# Designing a minibinder for a bacterial response regulator

Our target is a bacterial two-component response regulator, or possibly one domain of it.

Target sequence: MIAVVDDDPFVRDGLKNLLLSIDHNAMTFESAEEFLGAAEKDSVTCVVADVRMGGISGIEMQDRLKSTGFSAPIIFLTAHCDDATRTRALSGGAFAFLCKPFDEDELLASIGSALTSIQRI

We begin with this 78-residue minibinder: QPRNRLIEFREINEEVEDYILLDYFVYESANSDDNYSVLFRYYDKKEGKRYIDFLPVREDEDDINEVVEEKIRSELAQ

A model of the two together, with the target as the first chain:
């Protein structure tokens, strides 16, 4: 199960449709706070999140998840693509950081690698 | 387990300025402000790369393909 975390309903809808087109179900969350409080985290194998949200940022969400032992890979998909933000996300342990508009090959490769990373022994 | 219903898929391969619109998918929109959610792929001739993007469509017209294609062309022409 892939979690999509973004406060923009249009982006949540579009990402859900994209993931379905490559045979992955997604569960959507309107905020970092909603995901942090969700019981469904146990079934999540990859998180796809925006960085800028109205409440807690995606990077702060990542830090909080890490402190709770959450181990699924996090991919940031965002329109807010400066080098400082990319560095903070990757230094915090993000699996990948991708900028809109999305390079198709990079997006599919990032998702595929993330899902493979959780299947290792 | 709600899934967005796929209404239409079209492979088009139409040149729009420096891009080629490859194809698009039209889904029912999950949000209340739009009738459709469109996923489209295009090729940037200058960069030599394929891209994916999204487009909301509020219009509910009988010829949804023409509406969607006009919106995509407008987006790529910017």
């Amino acid at each position: 199960m892939i979690a999509v975390v973004d406060d923009d309903p249009f982006v949540r809808d579009g990402l859900k449709n994209l993931l379905l087109s490559i045979d992955h179900n997604a569960m959507t969350f309107e905020s970092a706070e909603e995901f942090l409080g969700a019981a469904e985290k146990d079934s999540v194998t990859c998180v796809v999140a925006d960085v800028r949200m109205g409440g807690i940022s995606g990077i702060e969400m990542q830090d909080r998840l890490k402190s709770t032992g959450f181990s699924a890979p996090i991919i940031f998909l965002t329109a807010h693509c400066d080098d400082a933000t990319r560095t903070r996300a990757l230094s915090g342990g993000a699996f990948a950081f991708l900028c809109k508009p999305f390079d198709e090959d990079e997006l599919l490769a990032s998702i595929g690698s993330a899902l493979t990373s959780i299947q290792r022994i | 387990q709600p899934r967005n219903r796929l209404i239409e898929f079209r492979e088009i391969n139409e040149e729009v300025e420096d891009y080629i619109l490859l194809d698009y998918f039209v889904y029912e929109s999950a949000n209340s402000d739009d009738n459709y959610s469109v996923l489209f792929r295009y090729y940037d001739k200058k960069e030599g790369k394929r891209y994916i993007d999204f487009l909301p469509v509020r219009e509910d017209e009988d010829d949804i393909n023409e509406v969607v294609e006009e919106k995509i062309r407008s987006e790529l022409a910017q």

The site spans a target helix running from Pro9 to Ser21, along with the stretch from Pro101 to Glu104. The starting binder meets it with loops and a sheet, whose fifth strand pairs with the target's backbone. Every structure and outcome here comes from computation, not experiment. Each candidate is made from the running best and compared with it.

## S29Q/S37N/I52V/F54W

On the binder, Ser29 and Ser37 hydrogen-bond to target Asp13 and Asn17, respectively. Ile52 lies against target Leu18 and Glu104, and Phe54 covers target Phe10, Gly14, Leu15, Leu18 and Phe102.

The candidate ranks about level, so we keep the starting design. Gln29 and Asn37 shift to target Phe10, Val52 preserves the old contacts, and Trp54 trades target Leu18 for Lys100. The hydrophobic surface stays largely covered, which may explain the tie.

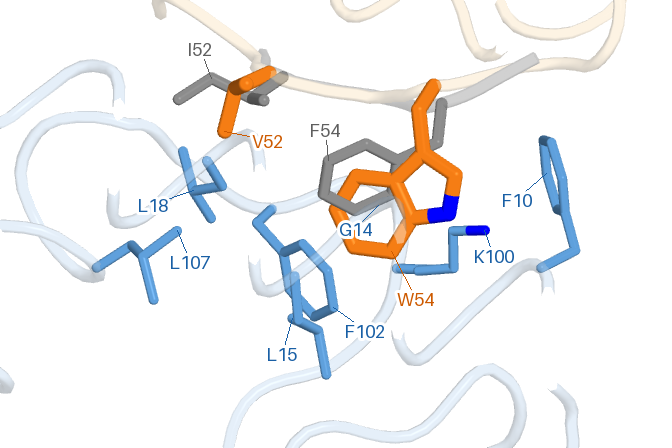
F54W and I52V near target Phe10, Leu18 and Phe102, with old side chains gray, new ones orange and target residues blue. The close-ups each come from a single predicted structure, whose polar contacts are dashed; the text counts only contacts that most of the models share.

## S29W/L39V/K49Y/P56L

Ser29 bonds to target Asp13, and Lys49 forms a salt bridge with target Asp103. Leu39 and Pro56 rest on target Leu18 and Phe10, respectively.

This combination underperforms in silico. The binder adopts a different pose, with Tyr49 against target Pro73, Phe95 and Ile121, while the other replacements find no steady partner. That new patch apparently cannot make up for the original one.

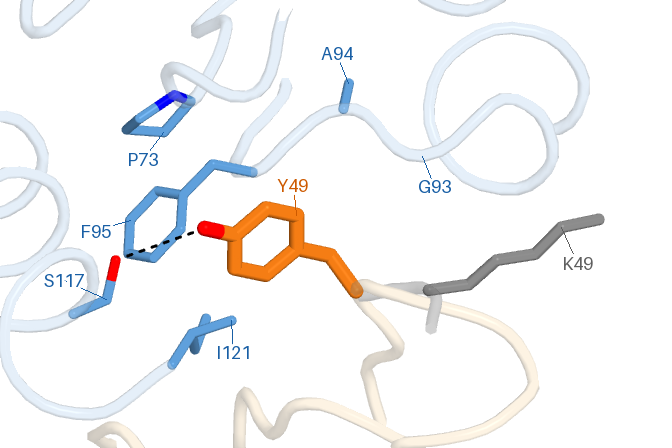
K49Y near target Pro73, Phe95 and Ile121, with the old binder laid onto the new pose.

## K49E/R50F/Y51W/I52Y

Now consider the fifth strand. Lys49 bridges to target Asp103, and Arg50 to Glu104 and Asp105. Tyr51 covers target Pro101 through Asp103, and Ile52 pairs its backbone with target Phe102.

Predicted affinity decreases sharply, and no reliable pose emerges. Removing positive charge beside an acidic stretch while adding bulky rings could disrupt the strand pairing, though we cannot separate these effects.

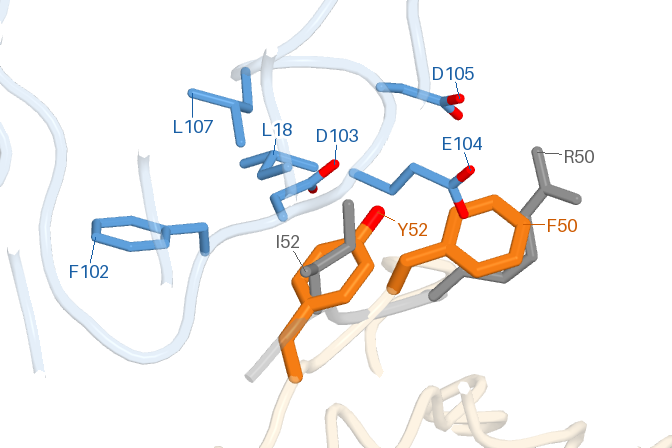
I52Y and R50F near target Leu18, Phe102 and Glu104, with the variant laid onto the earlier design's pose.

## R41A/R50N

Both binder arginines form salt bridges with target Glu104, and Arg50 also reaches Asp105.

The ranking is essentially unchanged, and the starting design stays. Ala41 loses contact, but Asn50 keeps the backbone hydrogen bond to target Glu104. These salt bridges seem dispensable, perhaps because water competes well for exposed charges.

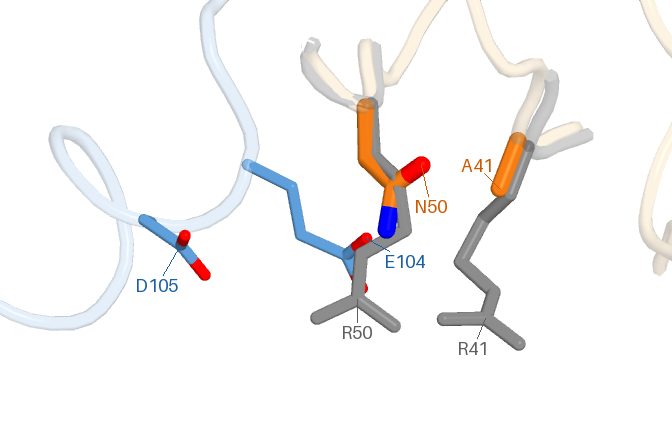
R50N and R41A beside target Glu104 and Asp105.

## S32V/L55M

Ser32 sits in a binder loop without a steady partner, while Leu55 only grazes target Phe10.

The candidate outperforms the starting design in silico and becomes the running best. Val32 settles on target Pro9 and Phe10, whereas Met55 remains peripheral. Covering those nonpolar rings is a plausible reason, but the replacements arrive together and other contacts shift too: binder Gln1 gains bonds to target Thr28, and the Lys49 salt bridge disappears.

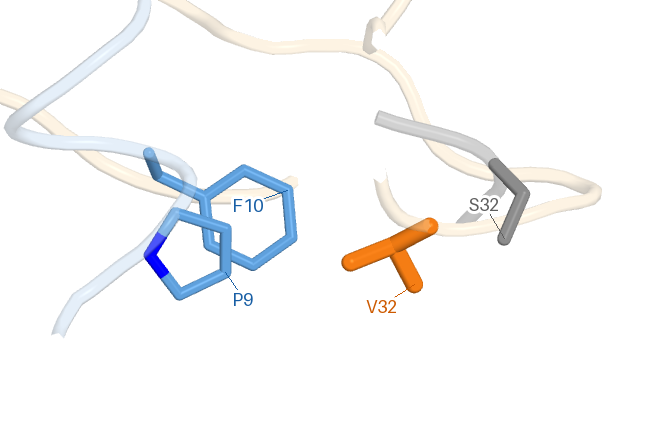
S32V beside target Pro9 and Phe10.

## P2V/Y27F/R41K/D53G

Pro2's backbone bonds to target Lys16, and Tyr27 lies on target Asn17. Arg41 bridges to target Glu104, and Asp53 rests against target Pro101.

This one ranks lower. Val2, Phe27 and Lys41 preserve their predecessors' contacts, but Gly53 leaves target Pro101 and binder Gln1 releases target Thr28. Glycine may both remove packing and loosen the strand.

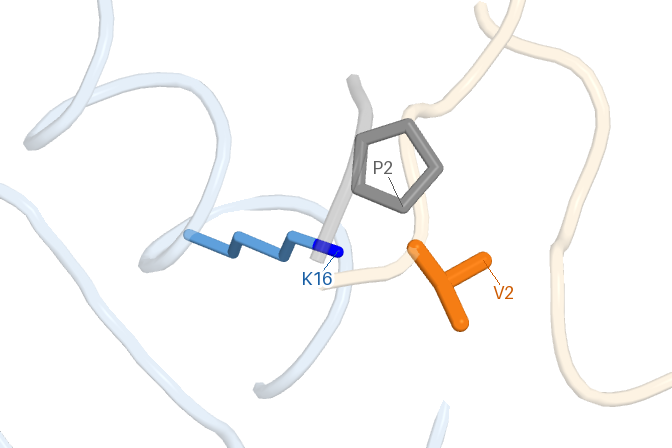
P2V near target Lys16, with the old binder laid onto the new pose.

## Q1F/R3E/N4D/S37D

Gln1 contacts target Met27 and Thr28, and Arg3 contacts target Leu20. Asn4 hydrogen-bonds to target Asp13, Lys16 and Asn17, while Ser37 now bonds to target Asp13 as well.

We get a poorer predicted binder. Phe1 and Asp4 disengage, Glu3 still touches target Leu20, and Asp37 sits close to target Asp13. Swapping a hydrogen bond for neighboring negative charges probably contributes.

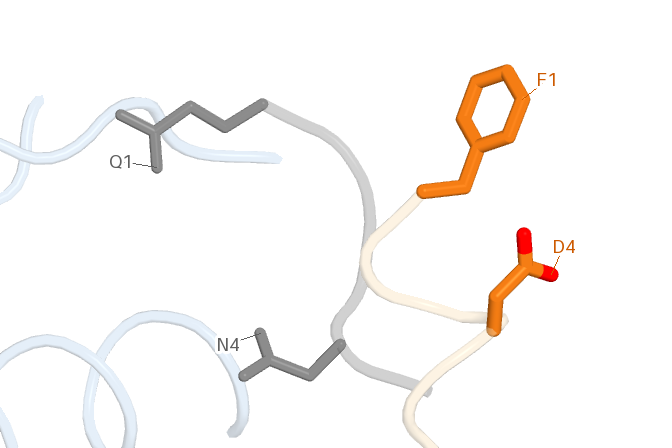
Q1F and N4D, with the old binder laid onto the new pose and no target residue close enough to draw.

## R3Y/N4L

Arg3 lies along target Leu20 and bonds to its backbone. Asn4 supplies hydrogen bonds to target Asp13, Lys16 and Asn17.

The pair ranks far lower. Tyr3 has no stable contact, and Leu4 touches target Asp13 and Asn17 without bonding to them. Loosening both neighbors at once may unsettle the amino-terminal loop, but neither can be blamed alone.

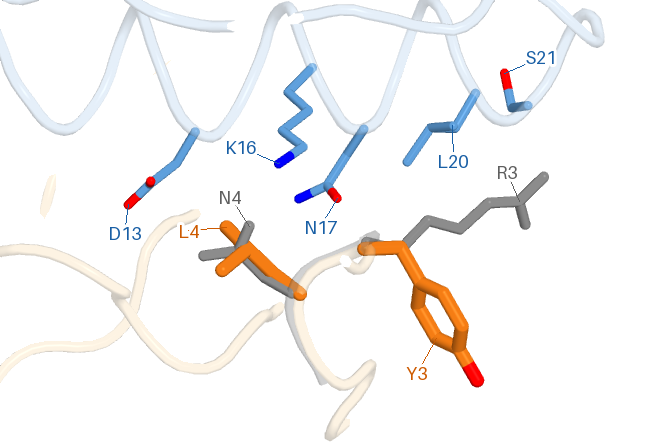
N4L and R3Y near target Asp13, Asn17 and Leu20.

## P2N/R3Y

In the same binder loop, Pro2 offers its backbone to target Lys16, and Arg3 holds target Leu20.

Predicted affinity decreases. This time Tyr3 keeps the contacts with target Leu20, but Asn2 only skims target Lys16, and binder Gln1 loses target Met27 and Thr28. Without proline's rigidity, the chain end may be less well positioned.

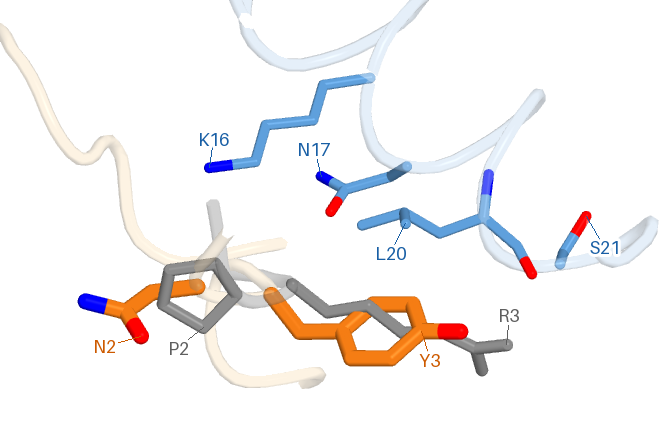
R3Y and P2N near target Lys16 and Leu20.

## Q1Y/Y27H/D53G/F54L

Gln1 reaches target Met27 and Thr28, Tyr27 meets target Asn17, and Asp53 meets target Pro101. Phe54 now covers target Val11, Gly14, Leu15 and Phe102.

The candidate underperforms heavily in silico. His27 stays on target Asn17, but Tyr1 and Gly53 lose contact, and Leu54 reaches only target Val11 and Gly14. Leucine may be too small to span this patch, although the other losses could matter too.

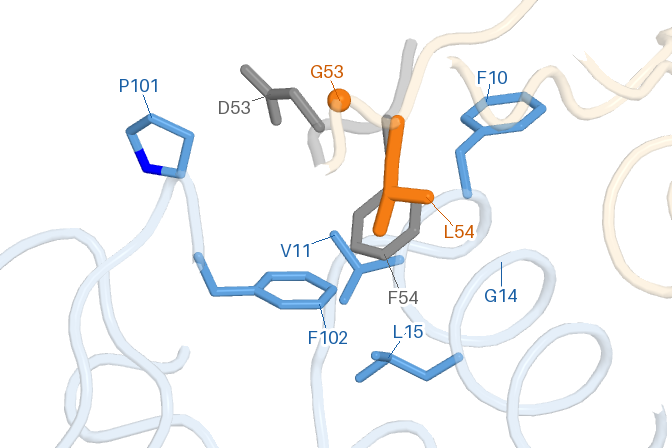
F54L and D53G near target Val11, Gly14, Pro101 and Phe102.

## R3V/R41Y/R50I/D53E

Arg3 holds target Leu20, Arg41 and Arg50 bridge to target Glu104, and Asp53 touches target Pro101.

The result is a much poorer predicted binder, with no dependable pose. Lost salt bridges are an unlikely full explanation, since R41A/R50N removes them harmlessly. The new shapes may fit badly, but we have no contacts to check.

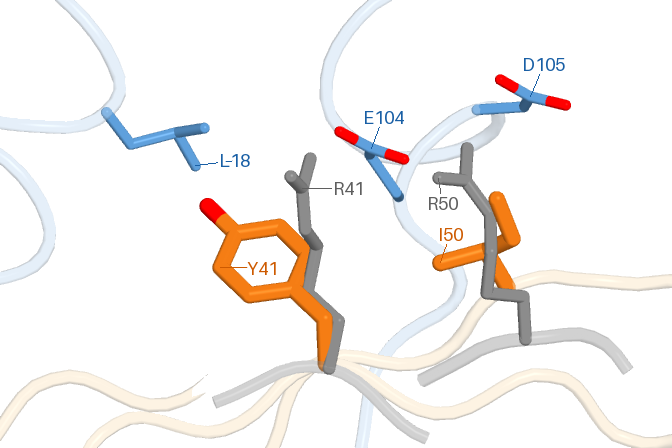
R50I and R41Y near target Leu18, Glu104 and Asp105.

## N4L/N35Y/I52L/P56G

Asn4 bonds to target Asp13, Lys16 and Asn17. Asn35 and Pro56 both touch target Phe10, and Ile52 lies against target Leu18, Phe102 and Glu104.

Predicted affinity increases, and all these replacements enter the running best. Tyr35 lies on target Phe10 as Gly56 withdraws. Leu52 gives up target Leu18 but keeps the backbone pairing, and binder Asn31 gains a bond to target Asp13. Aromatic packing on Phe10 may be the benefit. Notice that Leu4, again touching target Asp13 and Asn17, also appears in the much lower-ranked R3Y/N4L, so context evidently matters.

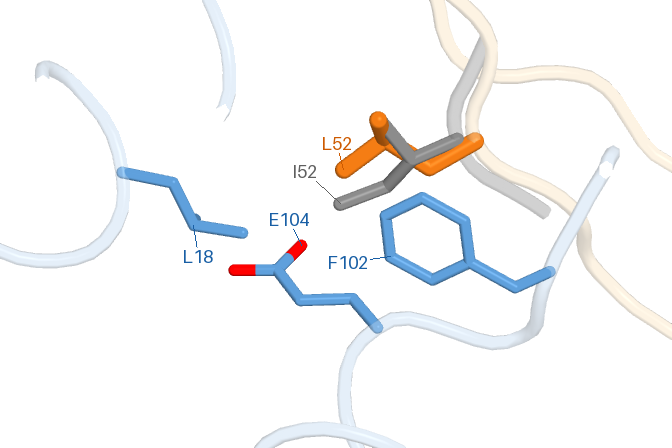
I52L beside target Leu18, Phe102 and Glu104.

## P2I/Y42R/L52Y/F54L

Pro2 and Tyr42 lightly brush target Lys16 and Pro101, respectively. Leu52 pairs with target Phe102, and Phe54 spans target Val11, Gly14, Leu15 and Phe102.

This candidate falls far down the ranking. Ile2 stays marginal, Arg42 meets target Pro101, and Tyr52 adds a hydrogen bond to target Glu104. Leu54, however, again misses target Phe102, suggesting that added peripheral contacts cannot replace the ring's reach.

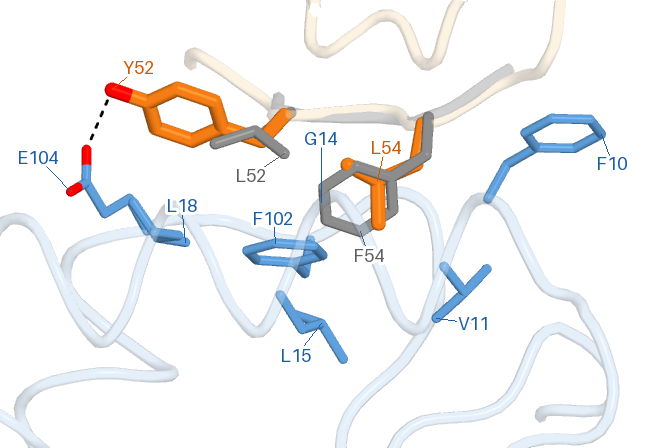
F54L and L52Y near target Leu15, Phe102 and Glu104.

## Q1I/Y35K

Gln1 now only grazes target Lys16, while Tyr35 rests on target Phe10.

Predicted affinity drops steeply. Neither replacement holds a steady contact. Binder Ser29 and Asn31 also lose their bonds to target Asp13, and Val32 leaves target Pro9. Since Gln1 contributes little contact, the likelier cause is that Tyr35 helps seat the neighboring loop.

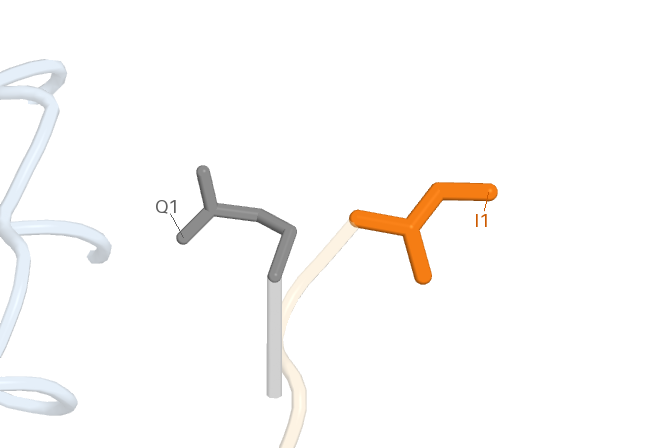
Q1I, with the old binder laid onto the new pose and no target residue near enough to draw.

## L4K/N31Q/R41K/G56F

Leu4 touches target Asp13 and Asn17, and Asn31 touches target Pro9 while bonding to Asp13. Arg41 bridges to target Glu104, and Gly56 skims target Phe10.

In silico, this set underperforms by a wide margin, and its pose is uncertain. Phe56 might crowd Tyr35 around target Phe10, but without a trustworthy structure that remains a guess.

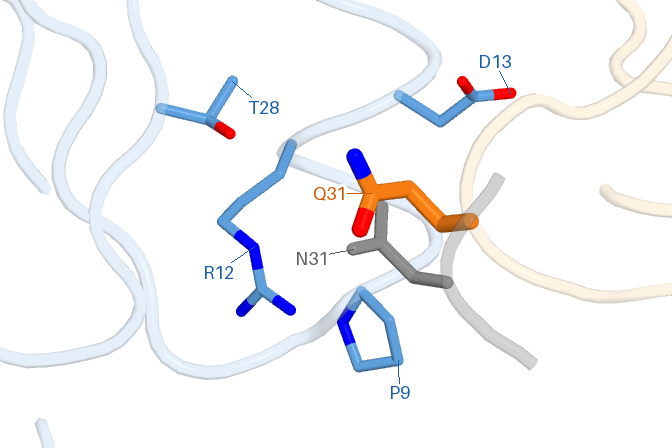
N31Q near target Pro9, Arg12 and Asp13.

## P2E/N31K

Pro2 makes only glancing contact with target Lys16. Asn31 lies on target Pro9 and bonds to Asp13.

Predicted affinity holds about steady, and the running best stands. Glu2 brushes target Lys16 and Leu20, and Lys31 brushes target Arg12. The Asn31 bond seems expendable, perhaps because other binder groups still serve target Asp13.

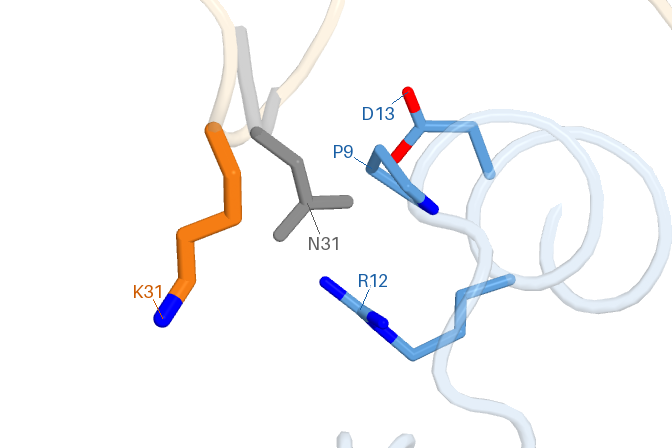
N31K near target Pro9, Arg12 and Asp13.

## N13D/Y27F/Y35F/Y51K

Binder Asn13 has no steady target contact. Tyr27 now hydrogen-bonds to target Asn17, Tyr35 rests on target Phe10, and Tyr51 covers target Pro101 and Phe102.

The candidate ranks below the running best. The binder's new Asp13 remains uninvolved, and Phe35 keeps its packing. Phe27 lacks the hydroxyl needed for the bond, while Lys51 retains only target Pro101. Either loss could account for the decline.

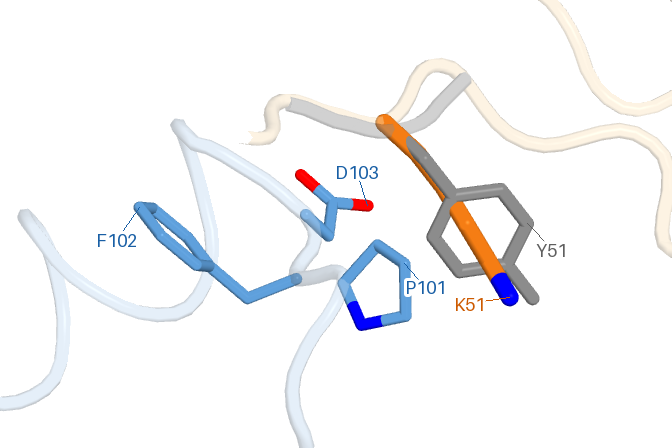
Y51K beside target Pro101, Phe102 and Asp103.

## Q1S/F25S/L39E/Y51L

Gln1 and Leu39 just reach target Lys16 and Gly14, respectively. Phe25 has no steady partner, and Tyr51 covers target Pro101 and Phe102.

Here we obtain a better predicted binder, which becomes the running best. Ser1 hydrogen-bonds to target Lys16, Ser25 stays uninvolved, and Glu39 skims target Asn17. Unlike lysine, Leu51 keeps both of tyrosine's partners. Binder Arg3 also gains target Ser21, and Leu4's backbone bonds to target Asn17. A better-seated amino terminus may explain the gain, though no replacement is isolated.

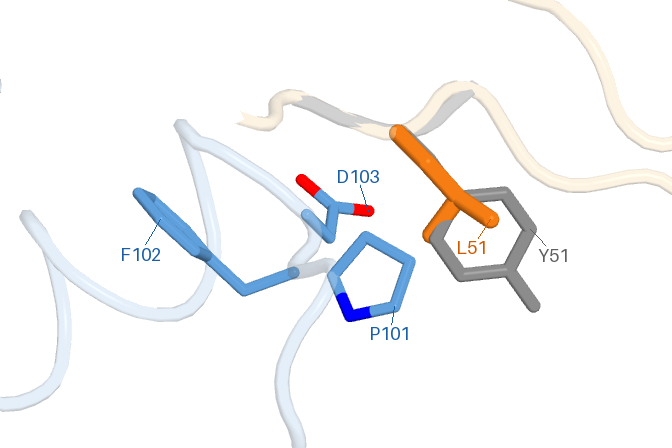
Y51L beside target Pro101, Phe102 and Asp103.

## L4H/F54V

Leu4 lies against target Asp13 and Asn17. Phe54 still covers target Val11, Gly14, Leu15 and Phe102.

The pair underperforms in silico. His4 disengages, binder Tyr27 loses its bond to target Asn17, and Val54 reaches only target Phe10 and Val11. As with leucine, a smaller side chain at 54 probably leaves the patch underfilled.

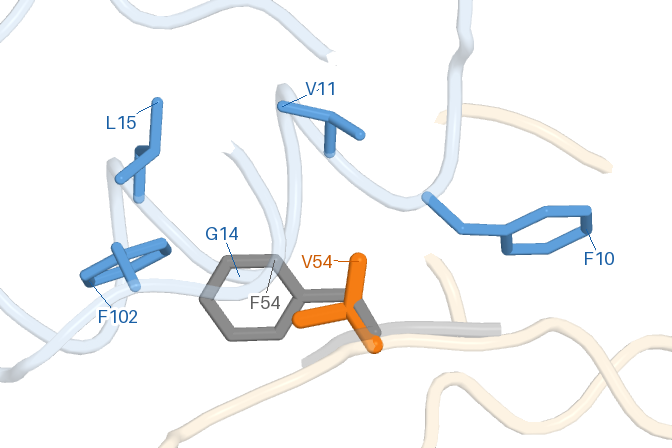
F54V near target Phe10, Val11, Leu15 and Phe102.

## The overall best and what the predictions favor

The overall best carries S32V/L55M, N4L/N35Y/I52L/P56G and Q1S/F25S/L39E/Y51L. It ranks far above the starting design, with a confidently predicted interface.

Final sequence: SPRLRLIEFREINEEVEDYILLDYSVYESANVDDYYSVEFRYYDKKEGKRLLDFMGVREDEDDINEVVEEKIRSELAQ

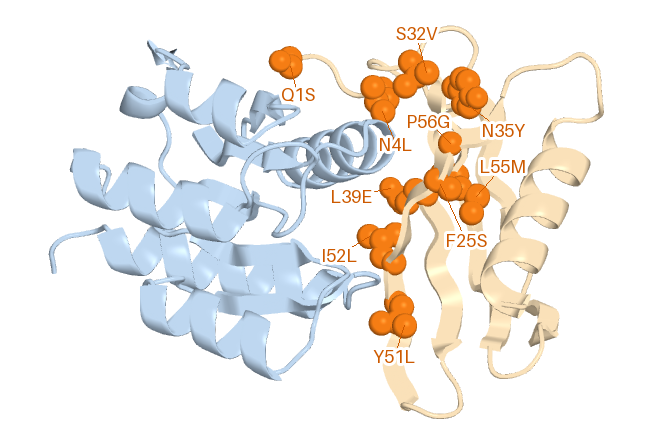
The whole final complex, with the target pale blue, the binder pale orange and side chains that differ from the start as orange spheres.

So what does this target want? Because replacements come in groups, our answers are inferences. The predictions favor a large aromatic at binder position 54, reaching from the target helix to Phe102. Beside it, they favor an aliphatic residue at 52, whose backbone pairs with target Phe102, a hydrophobic residue at 51 over target Pro101 and Phe102, and a side chain at 53 against Pro101. Target Pro9 and Phe10 suit nonpolar cover, supplied by binder Val32 and Tyr35.

Along the polar part of the helix, the predictions favor neutral hydrogen-bonding groups: binder Ser29 and Ser37 for target Asp13, Tyr27 for target Asn17, and Ser1 for target Lys16. Binder Arg3 and Leu4 add packing there. Salt bridges to target Glu104 appear optional.

The choices to avoid, judging by the lower-ranked candidates, are leucine or valine at binder position 54, tyrosine at 52, glycine at 53, lysine at 35 or 51, and a negative charge at 37, close to target Asp13.